Substitutions in a minibinder against a SnoaL-like protein

The target is a SnoaL-like domain-containing protein from Pseudomonadota.

Target sequence: MGAEKMNRAAAECFVAAWCANWCRVDIEAVVAHLADNAEMRSPLALKLTDSPIVTGAENIRAYWQRAYGHVESADLKILNWSWDDTIARLTVWWQLDDTRASEFMDFDDAGRVVRSEAFYGK

Starting sequence of the 84-residue minibinder: SKVTPEDRALAAEIARKAAKLKAAGKTLDNPEDWDEDSIEVLDIARALTEKNGVPWKPMLDILKRAVATGDVEASEKAIIDHLQ

Folding the sequences together gives this model.
Amino acid sequence: MGAEKMNRAAAECFVAAWCANWCRVDIEAVVAHLADNAEMRSPLALKLTDSPIVTGAENIRAYWQRAYGHVESADLKILNWSWDDTIARLTVWWQLDDTRASEFMDFDDAGRVVRSEAFYGK
Amino acid sequence: SKVTPEDRALAAEIARKAAKLKAAGKTLDNPEDWDEDSIEVLDIARALTEKNGVPWKPMLDILKRAVATGDVEASEKAIIDHLQ
Repeated sequence: MGAEKMNRAAAECFVAAWCANWCRVDIEAVVAHLADNAEMRSPLALKLTDSPIVTGAENIRAYWQRAYGHVESADLKILNWSWDDTIARLTVWWQLDDTRASEFMDFDDAGRVVRSEAFYGK
Repeated sequence: SKVTPEDRALAAEIARKAAKLKAAGKTLDNPEDWDEDSIEVLDIARALTEKNGVPWKPMLDILKRAVATGDVEASEKAIIDHLQ
């Protein structure tokens, strides 16, 4: 009942919360935004699994806890972001230390992330 | 003392594993690069710091230097000193 369809104003709030949650490495807060059947693609997942795709909010939680559970804080900066209302897609350009990346997140009608993919490079 | 013989054995194990990471060409400088072997070292060290009630961040810094240098004796000493 409290979940609402995303719009640009909600996407702006999401970006701020997403950034703050990752800066604190609050994995539970980030997972709280996922649909139960969310799919995350990251090339970095291959270092810990045999696939770049992690499916399901619980599997994504386990992956993030394993990958980042020992990081207490991060200096994540949002370089820019955009919201495409037609397809409910947020694209974020961010920087963590010397790593720059972009990431898209697709939202369902309840405002939860159903799919994401991160792209790394310099 | 507060540091048990078991804690000292774990510190030695951590230092040896950190040297093995260095020998494999790895670093702990970027969390994005942490693989399973790196996370194993972090898991053991995290449990040790929590058991002894000492801050994790300085231990993580010690581990980064341990992997950067591969100096087992110095790394073991630094870990034990932090636990005390």

All structures and outcomes here are computed, so each verdict reflects a predicted interface score and not a measured affinity.

The first mutant is E36A, in the binder's second helix, where the glutamate forms a salt bridge with target R66. It comes out ahead in the prediction. The alanine only grazes target K47, L48 and R66, and binder I39 loses its contact with R66. A small, helix-favoring residue may suit this spot well enough to outweigh the lost salt bridge. E36A is carried forward into the parent sequence, the best design so far, against which each new mutant is judged.

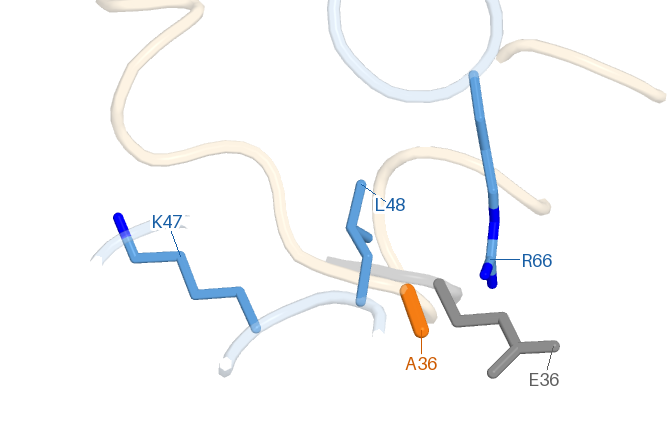
E36A beside target K47, L48 and R66, with the old side chain in gray, the new one in orange and target residues in blue. These views use one predicted model apiece and draw its polar contacts as dashes; the discussion ignores those that don't recur across predictions.

K57I replaces a lysine in the third helix that makes only slight contact with target E72. The mutant is far inferior by the score, and the binder can no longer be placed reliably on the target. So marginal a contact does not explain the loss, though isoleucine's branching close to the backbone may sit poorly in this helix.

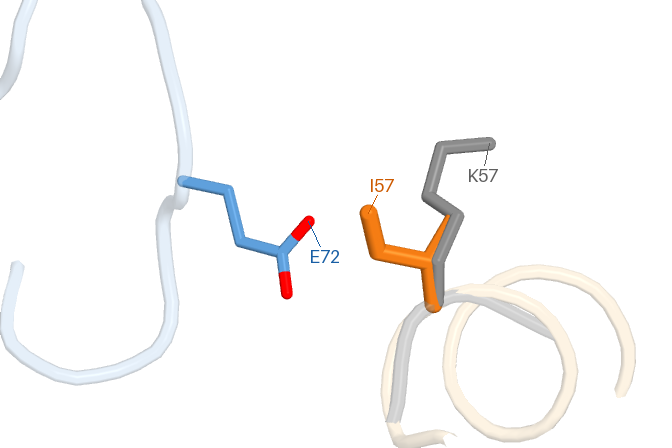
K57I near target E72, with the mutant laid onto the parent's pose.

In the second helix, D43Q changes an aspartate that hydrogen-bonds to target H70. The substitution is predicted to be strongly deleterious. No dependable model of the complex results. Glutamine can also form hydrogen bonds, but it is longer and uncharged, which suggests that the histidine is best met by a short carboxylate.

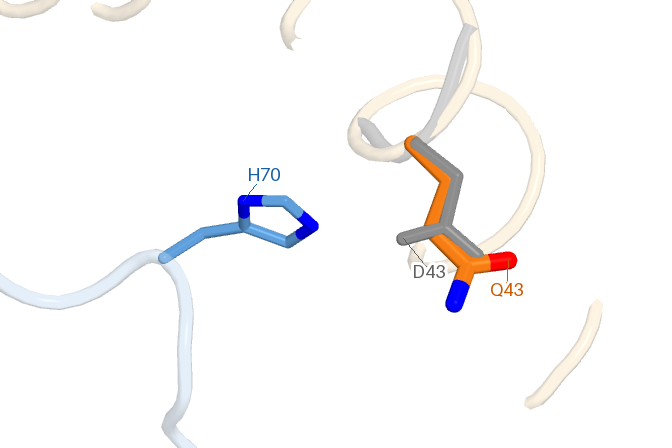
D43Q and target H70, with the mutant superimposed on the parent's pose.

Q84R alters the binder's C-terminal residue, which has no consistent contact with the target. The change is predicted to be neutral. Arginine likewise finds no steady partner, as might be expected away from the interface. Binder P31 picks up a contact with target Y68 to no evident benefit, and the parent sequence keeps Q84.

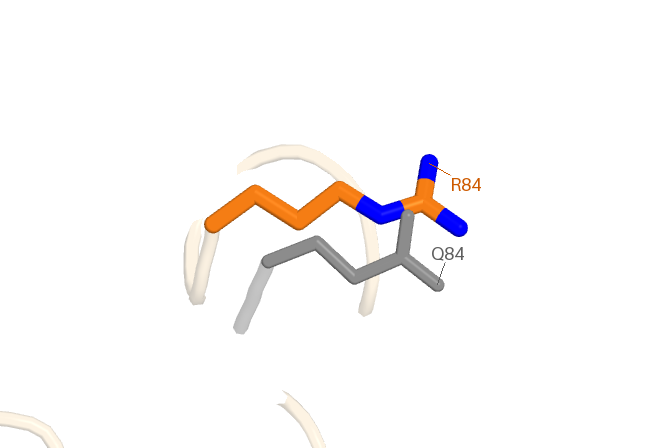
Q84R, with no target residue close enough to be drawn.

Binder W56, in the third helix, hydrogen-bonds to the backbone of target H70 and rests against H70 and E72. The W56Y mutant comes out far behind in the prediction, with its binding mode left uncertain. Tyrosine is still aromatic, but it probably cannot reproduce both the broad face of the indole and the position of its hydrogen-bond donor.

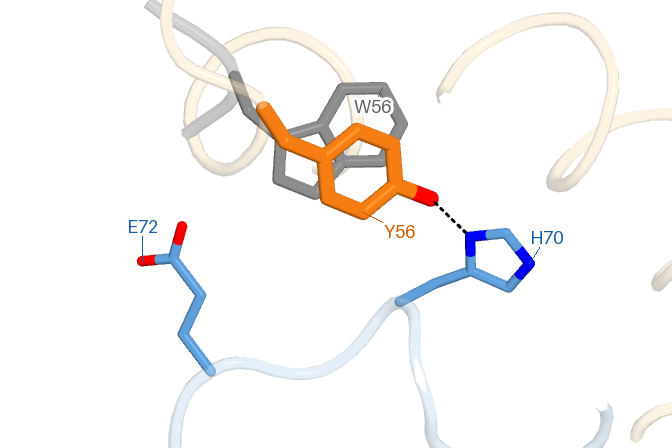
W56Y with target H70 and E72.

W34I exchanges the tryptophan in the loop before the second helix, which lies against target H70 and V71. By the score, this mutant is much inferior to the parent sequence. The prediction does not settle on a bound arrangement. Isoleucine preserves hydrophobic character, so the missing property is more likely the size and flatness of the ring system.

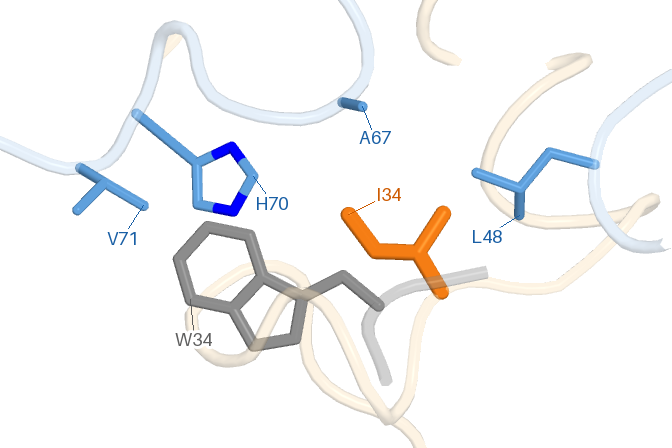
W34I among target L48, A67, H70 and V71.

R46S shortens an arginine of the second helix that both leans on target H70 and hydrogen-bonds to it. The predicted effect is severely deleterious, and the complex is too uncertain for new contacts to be read. Serine is polar but presumably too short to cover the histidine from this position.

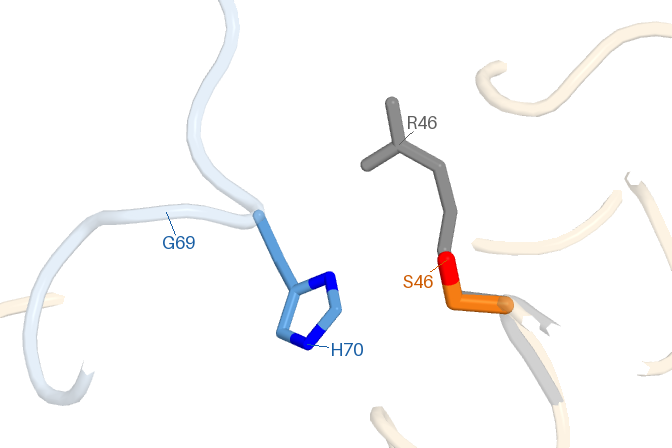
R46S near target G69 and H70, with the mutant laid onto the parent's pose.

N30S falls in the same binder loop as W34, at an asparagine that just brushes target D97. This mutant is superior by the score. Serine sits against D97 and hydrogen-bonds to it. Binder P31 and E32 also gain contact with target Y68, E32 with a hydrogen bond, while binder W56 loses its packing against target E72. The shorter side chain seems to present its donor at a better distance from the carboxylate, letting the loop settle. N30S joins E36A in the parent sequence.

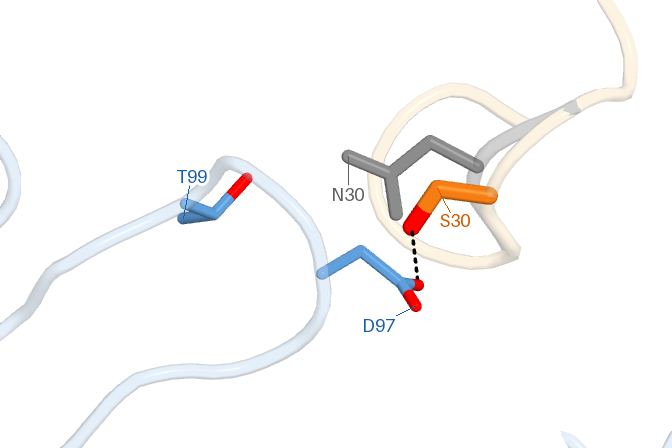
N30S with target D97 and T99.

R46L puts a nonpolar side chain in place of the arginine that contacts and hydrogen-bonds to target H70. It falls far behind the updated parent in the prediction and yields no trustworthy placement of the binder. Leucine suits a helix and offers more bulk than serine, but it has neither arginine's reach nor its polar tip, and both may matter here.

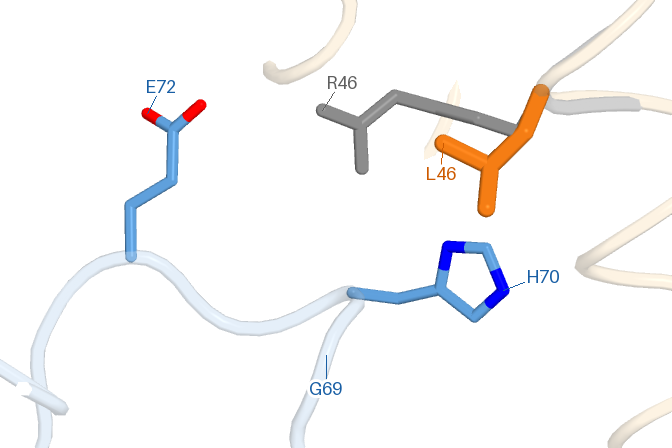
R46L near target G69, H70 and E72, with the mutant superimposed on the parent's pose.

With W34V, a small branched residue replaces the indole that covers target H70 and V71. The substitution is predicted to be deleterious. The binder shifts, and the valine meets target A67 and Y68 instead. Binder P31 gains contacts with target A74 and L96, but binder S30 no longer nestles against target D97. Binder E32 loses its contact with target L44 and its backbone hydrogen bond to target K47, and ends up near the like charge of D97. The loop apparently rearranges around the missing bulk, at a cost to neighboring interactions.

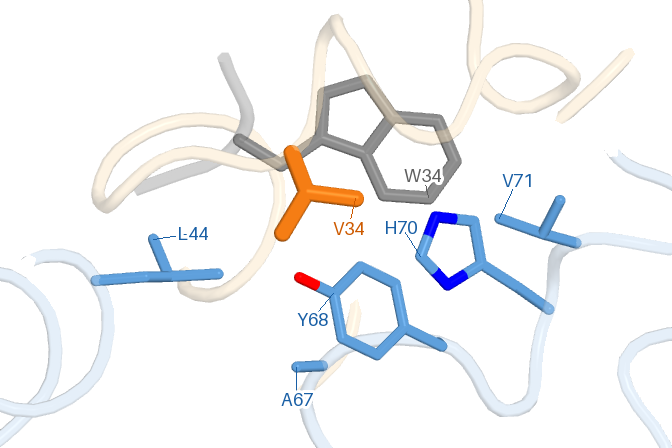
W34V with target L44, A67, Y68, H70 and V71.

W56D introduces an acid where the tryptophan lies against target H70 and bonds to its backbone. The score ranks this mutant as far inferior, and no credible complex emerges. Aspartate supplies neither a large ring nor a side-chain donor, so it probably forfeits both of the tryptophan's roles.

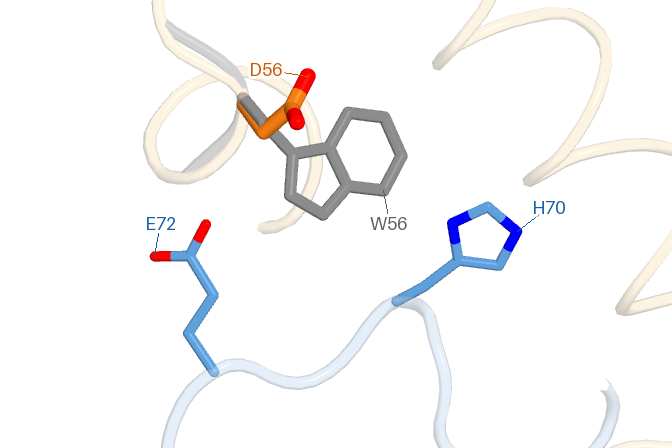
W56D near target H70 and E72, with the mutant laid onto the parent's pose.

W34P swaps the loop tryptophan, and its contact with target H70 and V71, for proline. This is predicted to be highly deleterious. Where the binder would sit is unresolved. Proline restricts the loop's backbone, but the loss of the aromatic surface may be explanation enough, given the isoleucine and valine results.

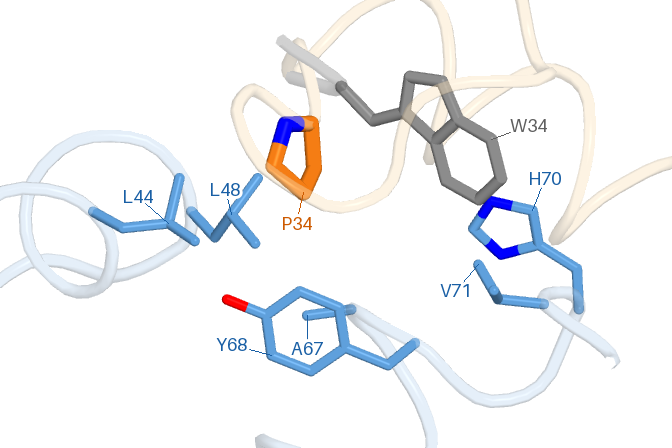
W34P among target L44, L48, A67, Y68, H70 and V71.

R46D reverses the charge of the arginine that flanks and hydrogen-bonds to target H70. The mutant comes out a long way behind in the prediction. Aspartate still touches H70 and still forms a hydrogen bond to it, but binder S30 loses both its bond and its packing with target D97. The local contacts do not account for the result. One possibility is that a shorter side chain engages the histidine only at the expense of the fit elsewhere.

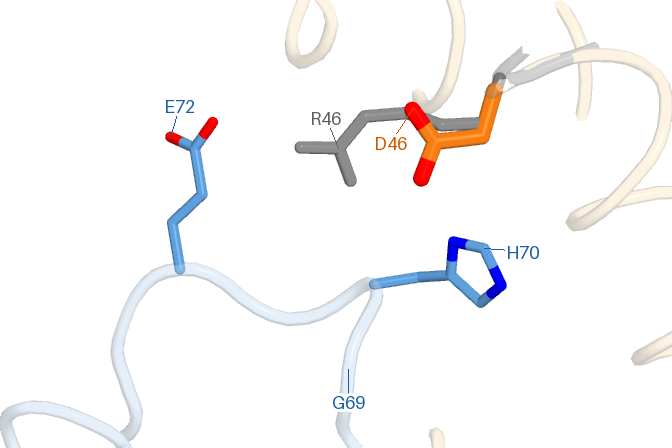
R46D with target G69, H70 and E72.

W34M places a long, flexible hydrophobic residue at the position that covers target H70 and V71. It is greatly inferior by the score, and the modelled binder has no well-defined seat. Methionine adapts its shape more readily than isoleucine, valine or proline, so this outcome strengthens the inference that the site calls for a broad, rigid ring.

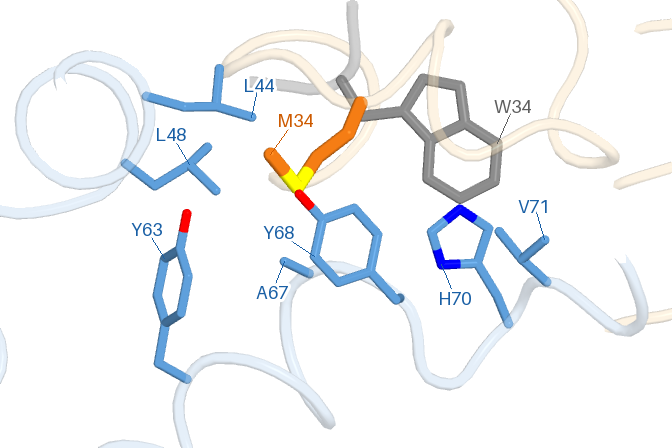
W34M surrounded by target L44, L48, Y63, A67, Y68, H70 and V71.

A36Y enlarges the alanine in the second helix, whose backbone in the current parent hydrogen-bonds to the backbone of target K47. The prediction puts this mutant far behind. The tyrosine only skims target K47 and L48, and the backbone bond is gone. Binder I39 gains contacts with target L48 and R66, and binder D43 forms a salt bridge with R66, yet these do not compensate. With alanine outranking both glutamate and tyrosine, a likely reading is that a small side chain lets the two backbones approach.

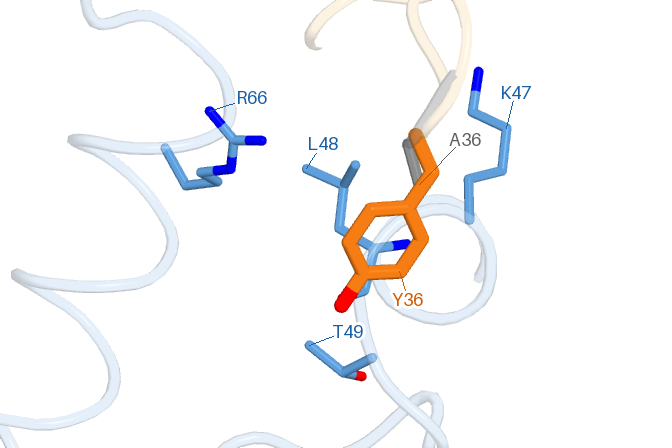
A36Y beside target K47, L48, T49 and R66.

E32L changes a loop glutamate that lies against target L44, Y68 and L96, with a hydrogen bond to Y68 and a backbone hydrogen bond to target K47. The substitution is predicted to be strongly beneficial. Leucine tucks in among target L44, W94, L96 and T99, and binder W56 regains its contact with target E72. This patch is largely nonpolar, so leucine probably fills it without the cost of stripping water from a charge, a gain that outweighs the lost hydrogen bonds. The parent sequence becomes N30S+E32L+E36A.

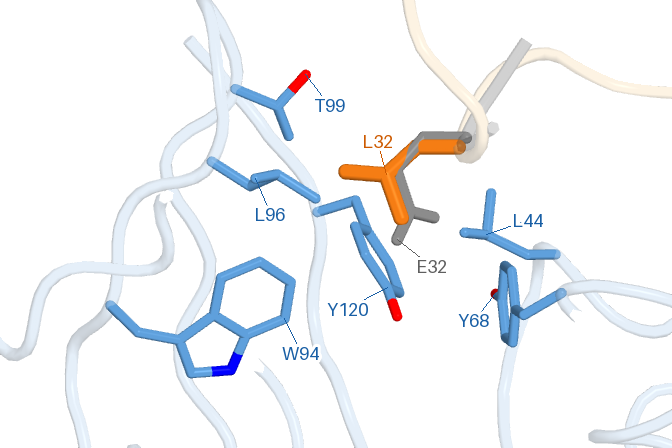
E32L among target L44, Y68, W94, L96, T99 and Y120.

L32G removes the side chain that now contacts target L44, W94, L96 and T99. The resulting mutant is far inferior by the score. Glycine keeps no stable contact with the target, and binder S30 loses its hydrogen bond to target D97. Leaving the nonpolar patch empty and making the loop more flexible are both plausible causes, and L32 stays.

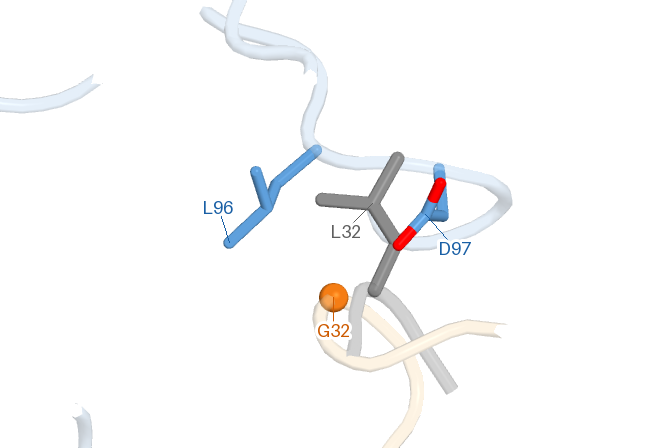
L32G near target L96 and D97, with the parent binder laid onto the mutant's pose.

K57M replaces the third-helix lysine that lightly touches target E72. It comes out about level with the parent sequence in the prediction. Methionine lies against E72, while binder W56 gives up that contact. Elsewhere, binder L32 reaches target Y68, and binder A36 and R46 form hydrogen bonds to the backbones of target K47 and G69, respectively. These additions bring no clear gain, so K57 is retained. The positive charge appears dispensable, which points to shape as the trouble with isoleucine, although that mutant had an earlier parent.

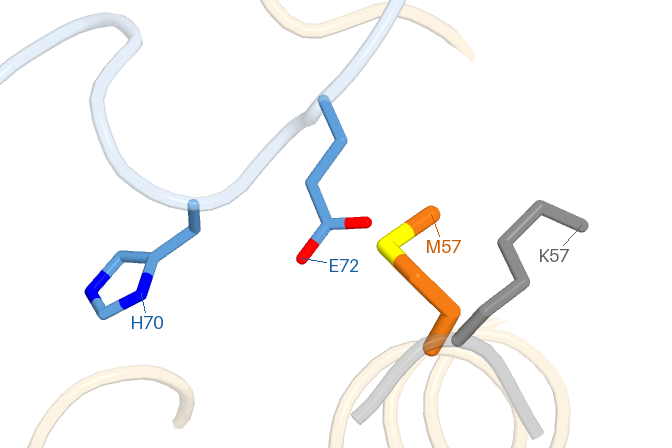
K57M with target H70 and E72.

The best design of the series is N30S+E32L+E36A. It comes out far ahead of the starting sequence, and its interface is predicted with confidence.

Final sequence: SKVTPEDRALAAEIARKAAKLKAAGKTLDSPLDWDADSIEVLDIARALTEKNGVPWKPMLDILKRAVATGDVEASEKAIIDHLQ

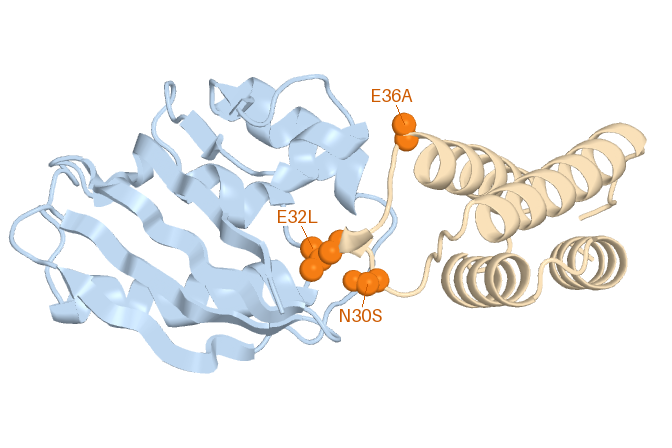
The whole final complex, with the target in pale blue, the binder in pale orange and the side chains changed by N30S+E32L+E36A as orange spheres.

Against this target, the predictions favor a binder that surrounds target H70. Binder W34, L42, R46 and W56 all lie against that histidine, while D43 and R46 hydrogen-bond to it and W56 bonds to its backbone. Tryptophan is preferred at binder positions 34 and 56, aspartate at 43 and arginine at 46, since every replacement tried there falls behind, even the conservative W56Y and D43Q. Binder P31 adds contact with target V71, and binder I39 with target L48 and A67, but these two and L42 are not varied, so their preferences remain open.

The predictions also favor a hydrophobic side chain such as leucine at binder position 32, facing target L44, W94, L96 and T99, which gives the largest gain of any single substitution. They prefer a short hydrogen-bond donor, serine, at position 30 opposite target D97, and a small residue, alanine, at position 36 near target K47. Binder position 57 accepts lysine or methionine, and position 84 accepts glutamine or arginine.

The choices to avoid in the binder, by these predictions, are glutamate or glycine at 32, a bulky residue at 36, isoleucine at 57, and any loss of the large rings or well-placed polar groups around target H70. Added salt bridges and hydrogen bonds do not reliably help, and the higher-ranked designs appear to be those whose side chains match the size and polarity of the surface they face.